An aspartate in a loop of the target, a bacterial GxxExxY protein, offers an antibody both a negative charge and an accessible backbone. Both chains of the starting antibody Fv meet at this residue.

Target: MSDLNVISGDIIKAAIEVHKELGPGLLESVYRKCLAKVLRDMGYEVDEEIYLPLTFRGSVVEENAYRIDLLVNKSVIVEVKSVGELKPLFSKQTGTYLKLMDLQLGLLINFNVSLLKDGIKRIVNNFEQ

Starting design: VH: QVQLQESGPGLVKPSQTLSLTCSFSGFLLSASEHAFGWIRQPSGKGLEWLAHIYWDDDKYYNPSLKSRLTISKDTSKNQVSLKITSVTAADTAVYFCAHSRVGNRFYRYWGQGTLVTVSS VL: DIQMTQSTSSLSASVGDRVTITCRASQSVLILLNWYQQKPGKAVKLLIYYSFVRRSGVPSRFSGSGSGTDYTLTISSLQQEDFATYFCQQGANQSLTFGQGTKLEIK

Structure prediction before any mutation:
Amino acid sequence: MSDLNVISGDIIKAAIEVHKELGPGLLESVYRKCLAKVLRDMGYEVDEEIYLPLTFRGSVVEENAYRIDLLVNKSVIVEVKSVGELKPLFSKQTGTYLKLMDLQLGLLINFNVSLLKDGIKRIVNNFEQ
Amino acid sequence: QVQLQESGPGLVKPSQTLSLTCSFSGFLLSASEHAFGWIRQPSGKGLEWLAHIYWDDDKYYNPSLKSRLTISKDTSKNQVSLKITSVTAADTAVYFCAHSRVGNRFYRYWGQGTLVTVSS
Amino acid sequence: DIQMTQSTSSLSASVGDRVTITCRASQSVLILLNWYQQKPGKAVKLLIYYSFVRRSGVPSRFSGSGSGTDYTLTISSLQQEDFATYFCQQGANQSLTFGQGTKLEIK
Repeated sequence: MSDLNVISGDIIKAAIEVHKELGPGLLESVYRKCLAKVLRDMGYEVDEEIYLPLTFRGSVVEENAYRIDLLVNKSVIVEVKSVGELKPLFSKQTGTYLKLMDLQLGLLINFNVSLLKDGIKRIVNNFEQ
Repeated sequence: QVQLQESGPGLVKPSQTLSLTCSFSGFLLSASEHAFGWIRQPSGKGLEWLAHIYWDDDKYYNPSLKSRLTISKDTSKNQVSLKITSVTAADTAVYFCAHSRVGNRFYRYWGQGTLVTVSS
Repeated sequence: DIQMTQSTSSLSASVGDRVTITCRASQSVLILLNWYQQKPGKAVKLLIYYSFVRRSGVPSRFSGSGSGTDYTLTISSLQQEDFATYFCQQGANQSLTFGQGTKLEIK
């Protein structure tokens, strides 16, 4: 958990840099690509647009059922938005991705805001007492 | 802390039924999110998956051993059990139980294993 | 059934070496491929799941890659404590089958 907090702090710093340079109002893919670049420049491993199969009762039912925007250091999910307002569905989707990947921490980042801190939600999936 | 503990007979005679139990605790998961597997390892050999059970009672078995295997659960005791009928020396192994959250296709938590020897 | 083949049963290397262990599935497992470590006489530990996701607490020198039928586990700088047997396991069907294992021996 402490390593994840360091990683998430650096993701937030990188997102702030991207937002300061570009401002709001661009496509999600622009922010995702720029965020990935800044994080890689910091030395992080970043995987983009990860497709997950859906399994049901031990069978694959859909090969490309879900798409995760970014996975940082193989451990933190980042979902990128550029929308007028965040909907509760986006937080639920990020939480679902954490469960499917059995990961503990995700960030939902909406870049279409005046202050980026107002566009960040932290989503947590803990499964140990 | 998550804990998995196997319990078994240690020694079983040929042709008898081998019975194993796994007790678990320490999860933050709802009851419906649990799934469990049994895996065995003969001395000096690899891992052989035996069976998997979901907490809604869906069950899956290694096809080569299916006729001899029964996996079950006891929801009141937080236990999973495995029976193997008509045992032979080839069933001598360390037996592990392991936990997976429903939907996951891997075992995150494993017990320490319990040795079962099949001998006259 | 999906057969999992680890073509190398034993591998020798020195501390500091880059080591790659391979696993091949008889059909596509769609990144549903996991890696486990077992030290002699010890319980099995999950290292990498879904081809490339590192379990929390696993050192960053361990990484996984691959898709479809061909998968690899890489240790970028081998340490003394990495002496162990490594197993792959597929999760793409109802049988959660394991490869036969690769024993890593340190020279």

All structures and effects on binding described here are computed, not measured. Numbering runs sequentially along each chain rather than by an antibody scheme. Binder residues are marked heavy-chain or light-chain, and unmarked residues belong to the target. The starting design is the first running best.

## Trial 1

The binder with heavy-chain Arg101Phe/light-chain Val53Tyr is predicted to bind far less avidly than the running best. Originally, the CDR-H3 arginine hydrogen-bonds to Asn125, and the CDR-L2 valine grazes Leu71, Lys74, Met101 and Leu103. The variant cannot be placed reliably on the target, so the lost hydrogen bond and crowding by tyrosine are only possible causes. Neither mutation is kept.

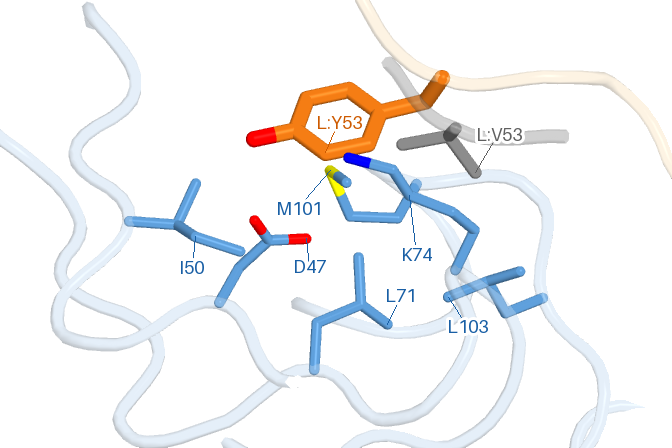
Light-chain Val53Tyr is shown beside Leu71, Lys74, Met101 and Leu103, with the old side chain gray, the new one orange and target residues blue. Each close-up shows one of several predicted models, with close polar atoms joined by dashes; the text counts only contacts that most of the models share.

## Trial 2

Were the binder to take on heavy-chain Arg108Val/light-chain Leu32Met, the expected result would be a large loss of binding. The CDR-H3 arginine forms a salt bridge with the loop aspartate, Asp102, hydrogen-bonds to its backbone and leans on Phe127. The CDR-L1 leucine rests against Pro53. No dependable complex emerges for the variant, but valine can supply neither polar interaction, which may explain the loss. The starting design stands.

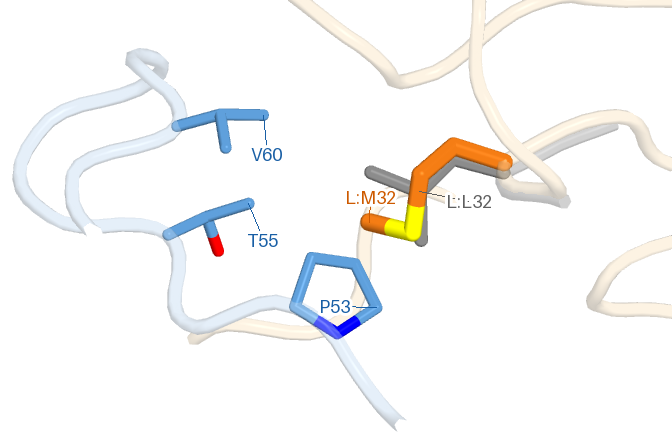
Light-chain Leu32Met is laid onto the earlier pose near Pro53, Thr55 and Val60.

## Trial 3

With heavy-chain Arg108His/light-chain Phe52Tyr in place, predicted engagement of the target is far worse than for the running best. Histidine is shorter than arginine and mostly neutral, so it probably partners Asp102 poorly. The CDR-L2 mutation adds a hydroxyl to a ring that lies against Ile50 and Lys74. The new geometry is uncertain, and the pair is dropped.

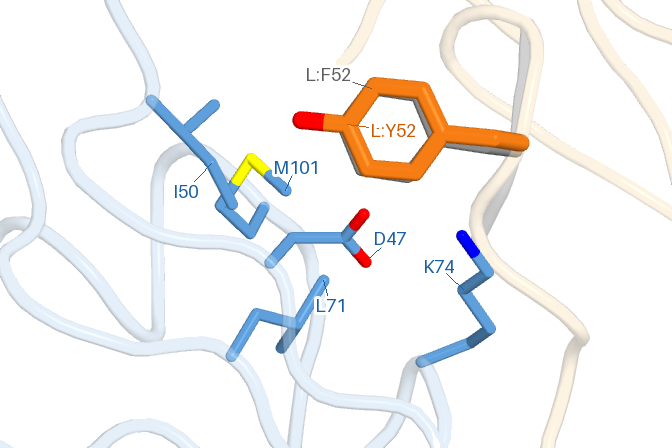
Light-chain Phe52Tyr is superimposed on the earlier pose beside Ile50 and Lys74.

## Trial 4

Next comes heavy-chain Leu28Ser/light-chain Asn93Pro. This binder is computed to bind much more weakly than the running best. The CDR-H1 leucine lies along Asn126 to Gln129 and pairs backbones with Phe127, while the CDR-L3 asparagine only brushes Gly58. Serine offers less nonpolar surface and proline restricts its loop, but without a trustworthy structure either explanation is conjecture. Both mutations are discarded.

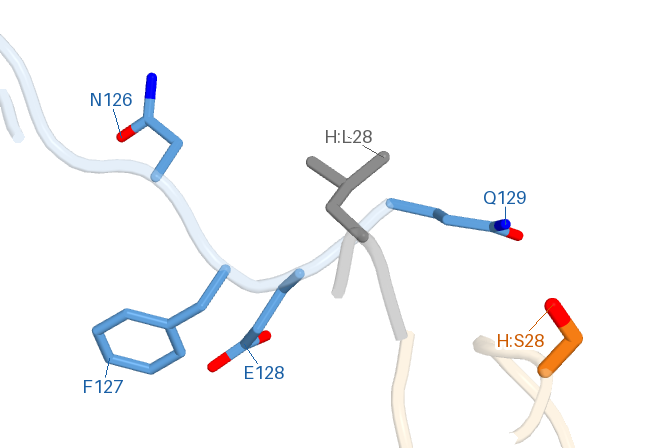
Heavy-chain Leu28Ser is laid onto the earlier pose along Asn126, Phe127, Glu128 and Gln129.

## Trial 5

For the heavy-chain Leu28Gln/Arg108Asn variant, the modelled strength of binding shrinks sharply. Both original side chains touch Phe127, and both become neutral, polar amides. The variant has no well-defined placement, though the missing charge opposite Asp102 is again a plausible contributor. The running best is unchanged.

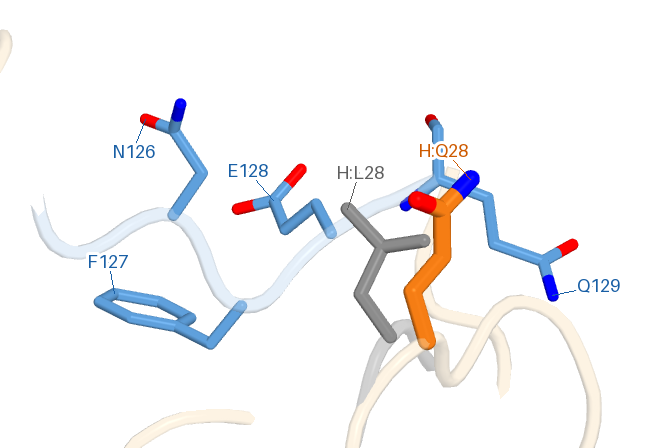
Heavy-chain Leu28Gln is superimposed on the earlier pose beside Asn126 to Gln129.

## Trial 6

Heavy-chain Tyr109Asp/light-chain Val53Leu is predicted to render the binder more potent at binding the target. The CDR-H3 tyrosine touches Phe127 and hydrogen-bonds to Glu128, whereas aspartate makes no lasting contact. Leucine, a carbon longer than valine, turns a glancing approach into packing against Met101.

Elsewhere, heavy-chain Asp56 gains a salt bridge with Arg57, and heavy-chain Leu28 and Leu29 give up contacts with the target's C-terminal tail. The new packing and salt bridge may outweigh those losses. This variant becomes the running best.

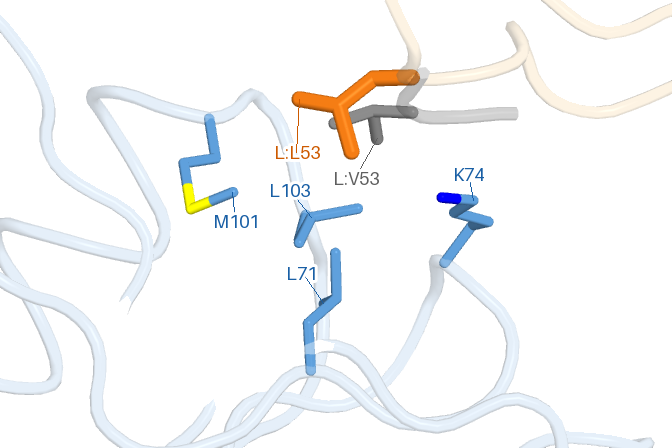
Light-chain Val53Leu is shown among Leu71, Lys74, Met101 and Leu103.

## Trial 7

The binder with light-chain Tyr49Phe/Phe52Glu is expected to bind far less avidly than the running best. The framework tyrosine sits against Met101 and Asp102 and hydrogen-bonds to their backbone. Phenylalanine lacks the necessary hydroxyl, while glutamate brings a charge to the aromatic position beside Ile50. Either could be costly, although the variant's arrangement is unresolved. Neither is retained.

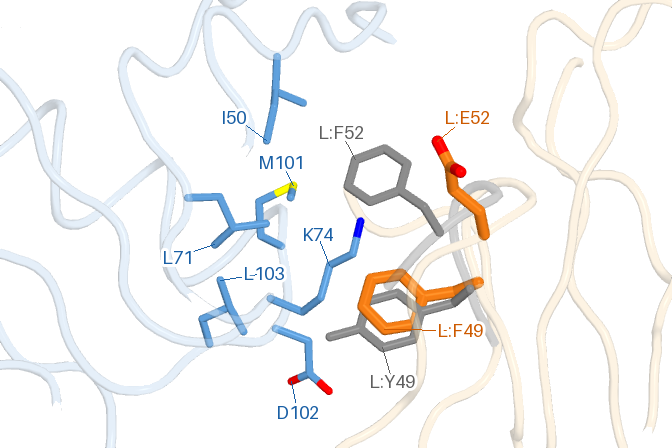
Light-chain Tyr49Phe/Phe52Glu is shown with Ile50, Lys74, Met101 and Asp102.

## Trial 8

Were the binder to take on heavy-chain Arg105Asn/light-chain Leu53Phe, the predicted result would be a loss of binding. The CDR-H3 arginine lies against Thr55 and Gly58, but asparagine merely skims Gly58. Phenylalanine exchanges leucine's contact with Met101 for Leu52, Ile68, Leu71 and Leu103, and CDR-H3 gains hydrogen bonds to Thr55 and Leu100. Given these gains, the contacts do not readily explain the decline, though leaving Met101 may matter. The pair is set aside.

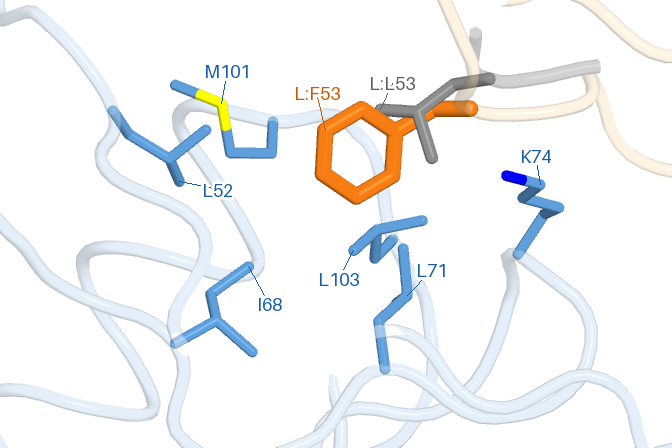
Light-chain Leu53Phe is shown with Leu52, Ile68, Leu71, Met101 and Leu103.

## Trial 9

With light-chain Leu32Asn/Leu53Tyr in place, modelled engagement is much worse than for the running best. The two leucines cover Pro53 and Met101, respectively. Their replacements would bring polar groups to these nonpolar surfaces, a reasonable cause that the variant's uncertain structure cannot confirm. Both leucines stay.

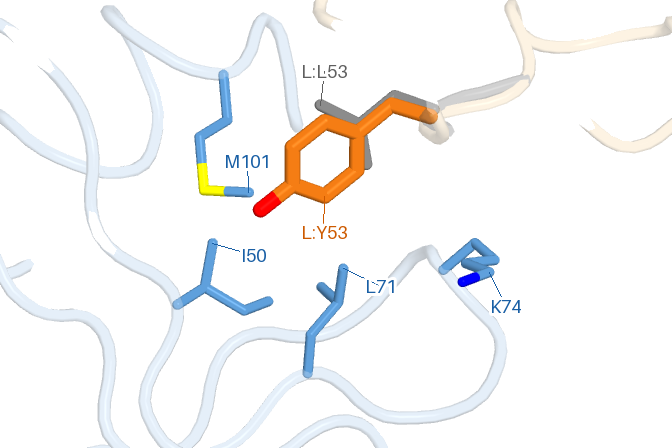
Light-chain Leu53Tyr is laid onto the earlier pose near Ile50, Leu71, Lys74 and Met101.

## Trial 10

Next comes heavy-chain Arg105Pro/Arg108Lys. This binder is computed to bind more strongly than the running best. Lysine preserves the salt bridge with Asp102 and also settles against that residue. Proline surrenders the packing against Thr55 and Gly58, keeping only a faint touch on Thr55, but may stiffen CDR-H3 in a useful shape.

Heavy-chain Glu33 gains a salt bridge with Lys99. Light-chain Ile31 reaches Pro53 and light-chain Leu32 reaches Thr55, while light-chain Phe52 leaves Ile50. Both mutations are carried forward, and neither can be credited alone.

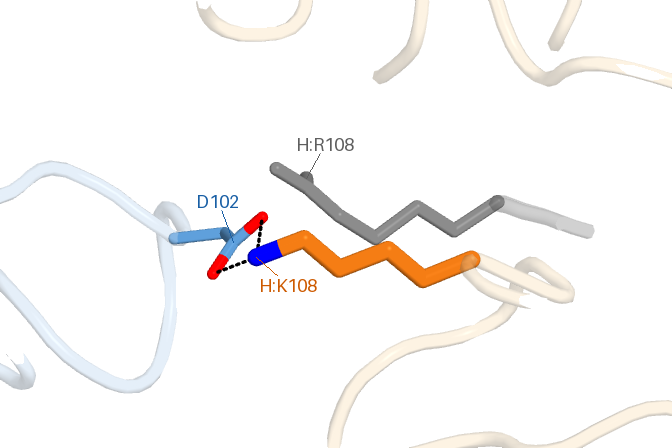
Heavy-chain Arg108Lys is shown opposite Asp102.

## Trial 11

For the heavy-chain Phe106Arg/light-chain Leu32Ile variant, the predicted strength of binding shrinks greatly. The CDR-H3 phenylalanine rests on Asp102, whereas arginine only grazes Leu100, Met101 and Asp102. Isoleucine keeps leucine's contact with Pro53 but loses Thr55. The salt bridge to Lys99 disappears, as do the hydrogen bond from light-chain Tyr50 to Leu100 and the contact of light-chain Leu53 with Lys74. An extra positive charge near Asp102 apparently does not compensate, and the pair is dropped.

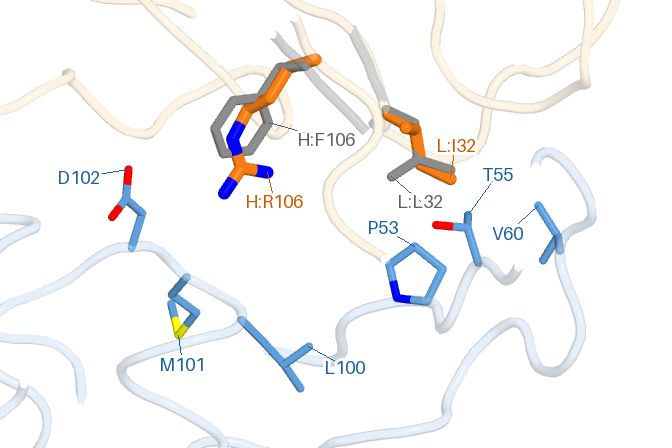
Heavy-chain Phe106Arg/light-chain Leu32Ile is shown with Pro53, Thr55, Leu100, Met101 and Asp102.

## Trial 12

Heavy-chain Asp58Val/Asp109Tyr is expected to render the binder more potent at binding the target. In CDR-H2, valine trades a salt bridge with Arg57 for packing against it. Heavy-chain Asp56 already pairs with that charge, so covering the arginine's hydrocarbon stem may be worth more than a second carboxylate.

The restored tyrosine, like the aspartate it replaces, has no persistent target contact, though it could act indirectly. Light-chain Asn93 gains a backbone hydrogen bond with Gly58. The variant becomes the running best.

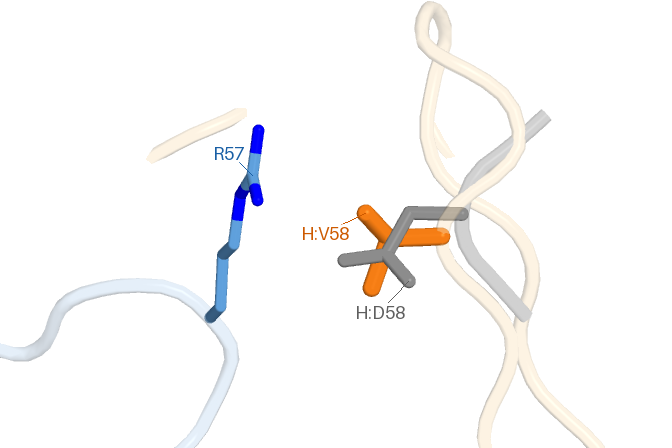
Heavy-chain Asp58Val is shown beside Arg57.

## Trial 13

The binder with heavy-chain Phe106Trp/light-chain Phe52Gly is predicted to bind less avidly than the running best. The two phenylalanines lie against Asp102 and Lys74, respectively, and both contacts become marginal. Light-chain Tyr50 exchanges its hydrogen bond to Leu100 for bonds to Pro53 and Tyr66, and light-chain Leu32 loses Thr55. Enlarging one ring while deleting the other seems to disturb the fit. Neither mutation is kept.

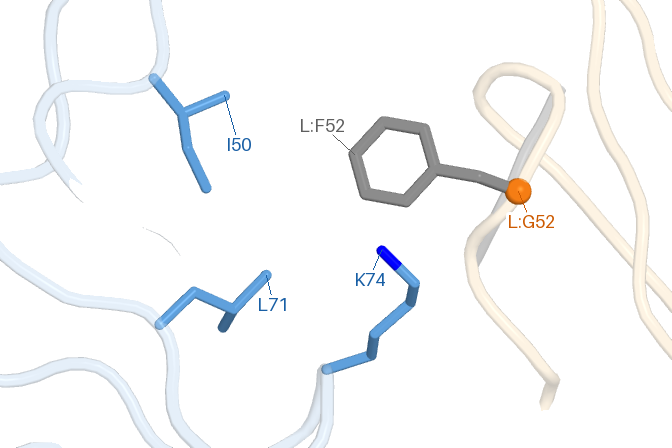
Light-chain Phe52Gly is shown near Ile50, Leu71 and Lys74.

## Trial 14

Were the binder to take on heavy-chain Arg101Lys/light-chain Tyr50Phe, the computed result would be a loss of binding. The arginine now lies against Lys99 despite their like charges, whereas lysine only brushes Asn125 and Asn126. In CDR-L2, removing the tyrosine hydroxyl removes its hydrogen bond to the Leu100 backbone and leaves a loosely touching ring. Heavy-chain Glu33 and Asn104 also lose their bonds to Lys99, suggesting a looser hold on this helix. The running best stands.

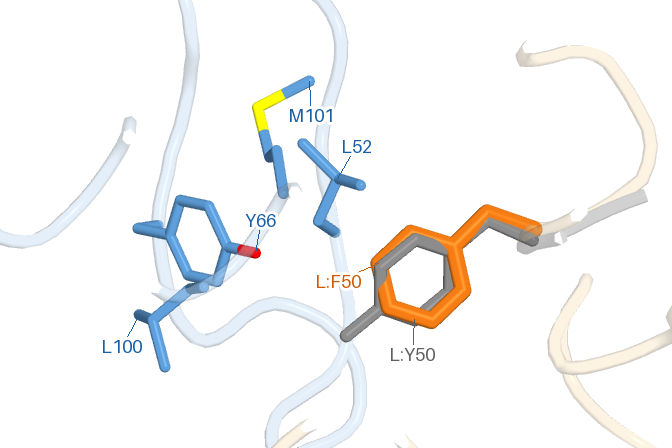
Light-chain Tyr50Phe is shown with Leu52, Tyr66, Leu100 and Met101.

## The design and its site

The overall best is the design from trial 12, predicted to bind far better than the start through a confidently modelled interface. It carries heavy-chain Asp58Val/Arg105Pro/Arg108Lys and light-chain Val53Leu.

Final design: VH: QVQLQESGPGLVKPSQTLSLTCSFSGFLLSASEHAFGWIRQPSGKGLEWLAHIYWDDVKYYNPSLKSRLTISKDTSKNQVSLKITSVTAADTAVYFCAHSRVGNPFYKYWGQGTLVTVSS VL: DIQMTQSTSSLSASVGDRVTITCRASQSVLILLNWYQQKPGKAVKLLIYYSFLRRSGVPSRFSGSGSGTDYTLTISSLQQEDFATYFCQQGANQSLTFGQGTKLEIK

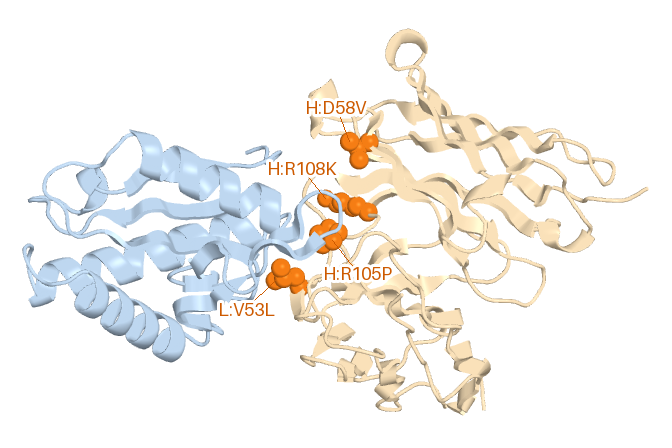
The final complex is shown with the target pale blue, the binder pale orange and side chains that differ from the start as orange spheres.

Because the mutations come in pairs, preferences at single positions remain inferences. The predictions favor a close hold on Lys99 to Asp102, where a helix runs into a loop. Asp102 takes a positive side chain at heavy-chain 108 and phenylalanine at heavy-chain 106, with proline accommodated at heavy-chain 105. Lys99 pairs with heavy-chain Glu33, and the backbone of this stretch hydrogen-bonds with heavy-chain Asn104 and light-chain Tyr49 and Tyr50.

Around this center, they favor leucine at light-chain 53 against Met101, leucine at light-chain 32 against Pro53 and Thr55, and phenylalanine at light-chain 52 against Lys74. Arg57 suits an acid at heavy-chain 56 beside a nonpolar residue at heavy-chain 58, while Gly58 pairs with the CDR-L3 backbone. The predictions argue against neutralizing heavy-chain 108, placing an aromatic ring at light-chain 53, replacing the two contacting phenylalanines, or stripping the hydroxyl from light-chain Tyr49 or Tyr50.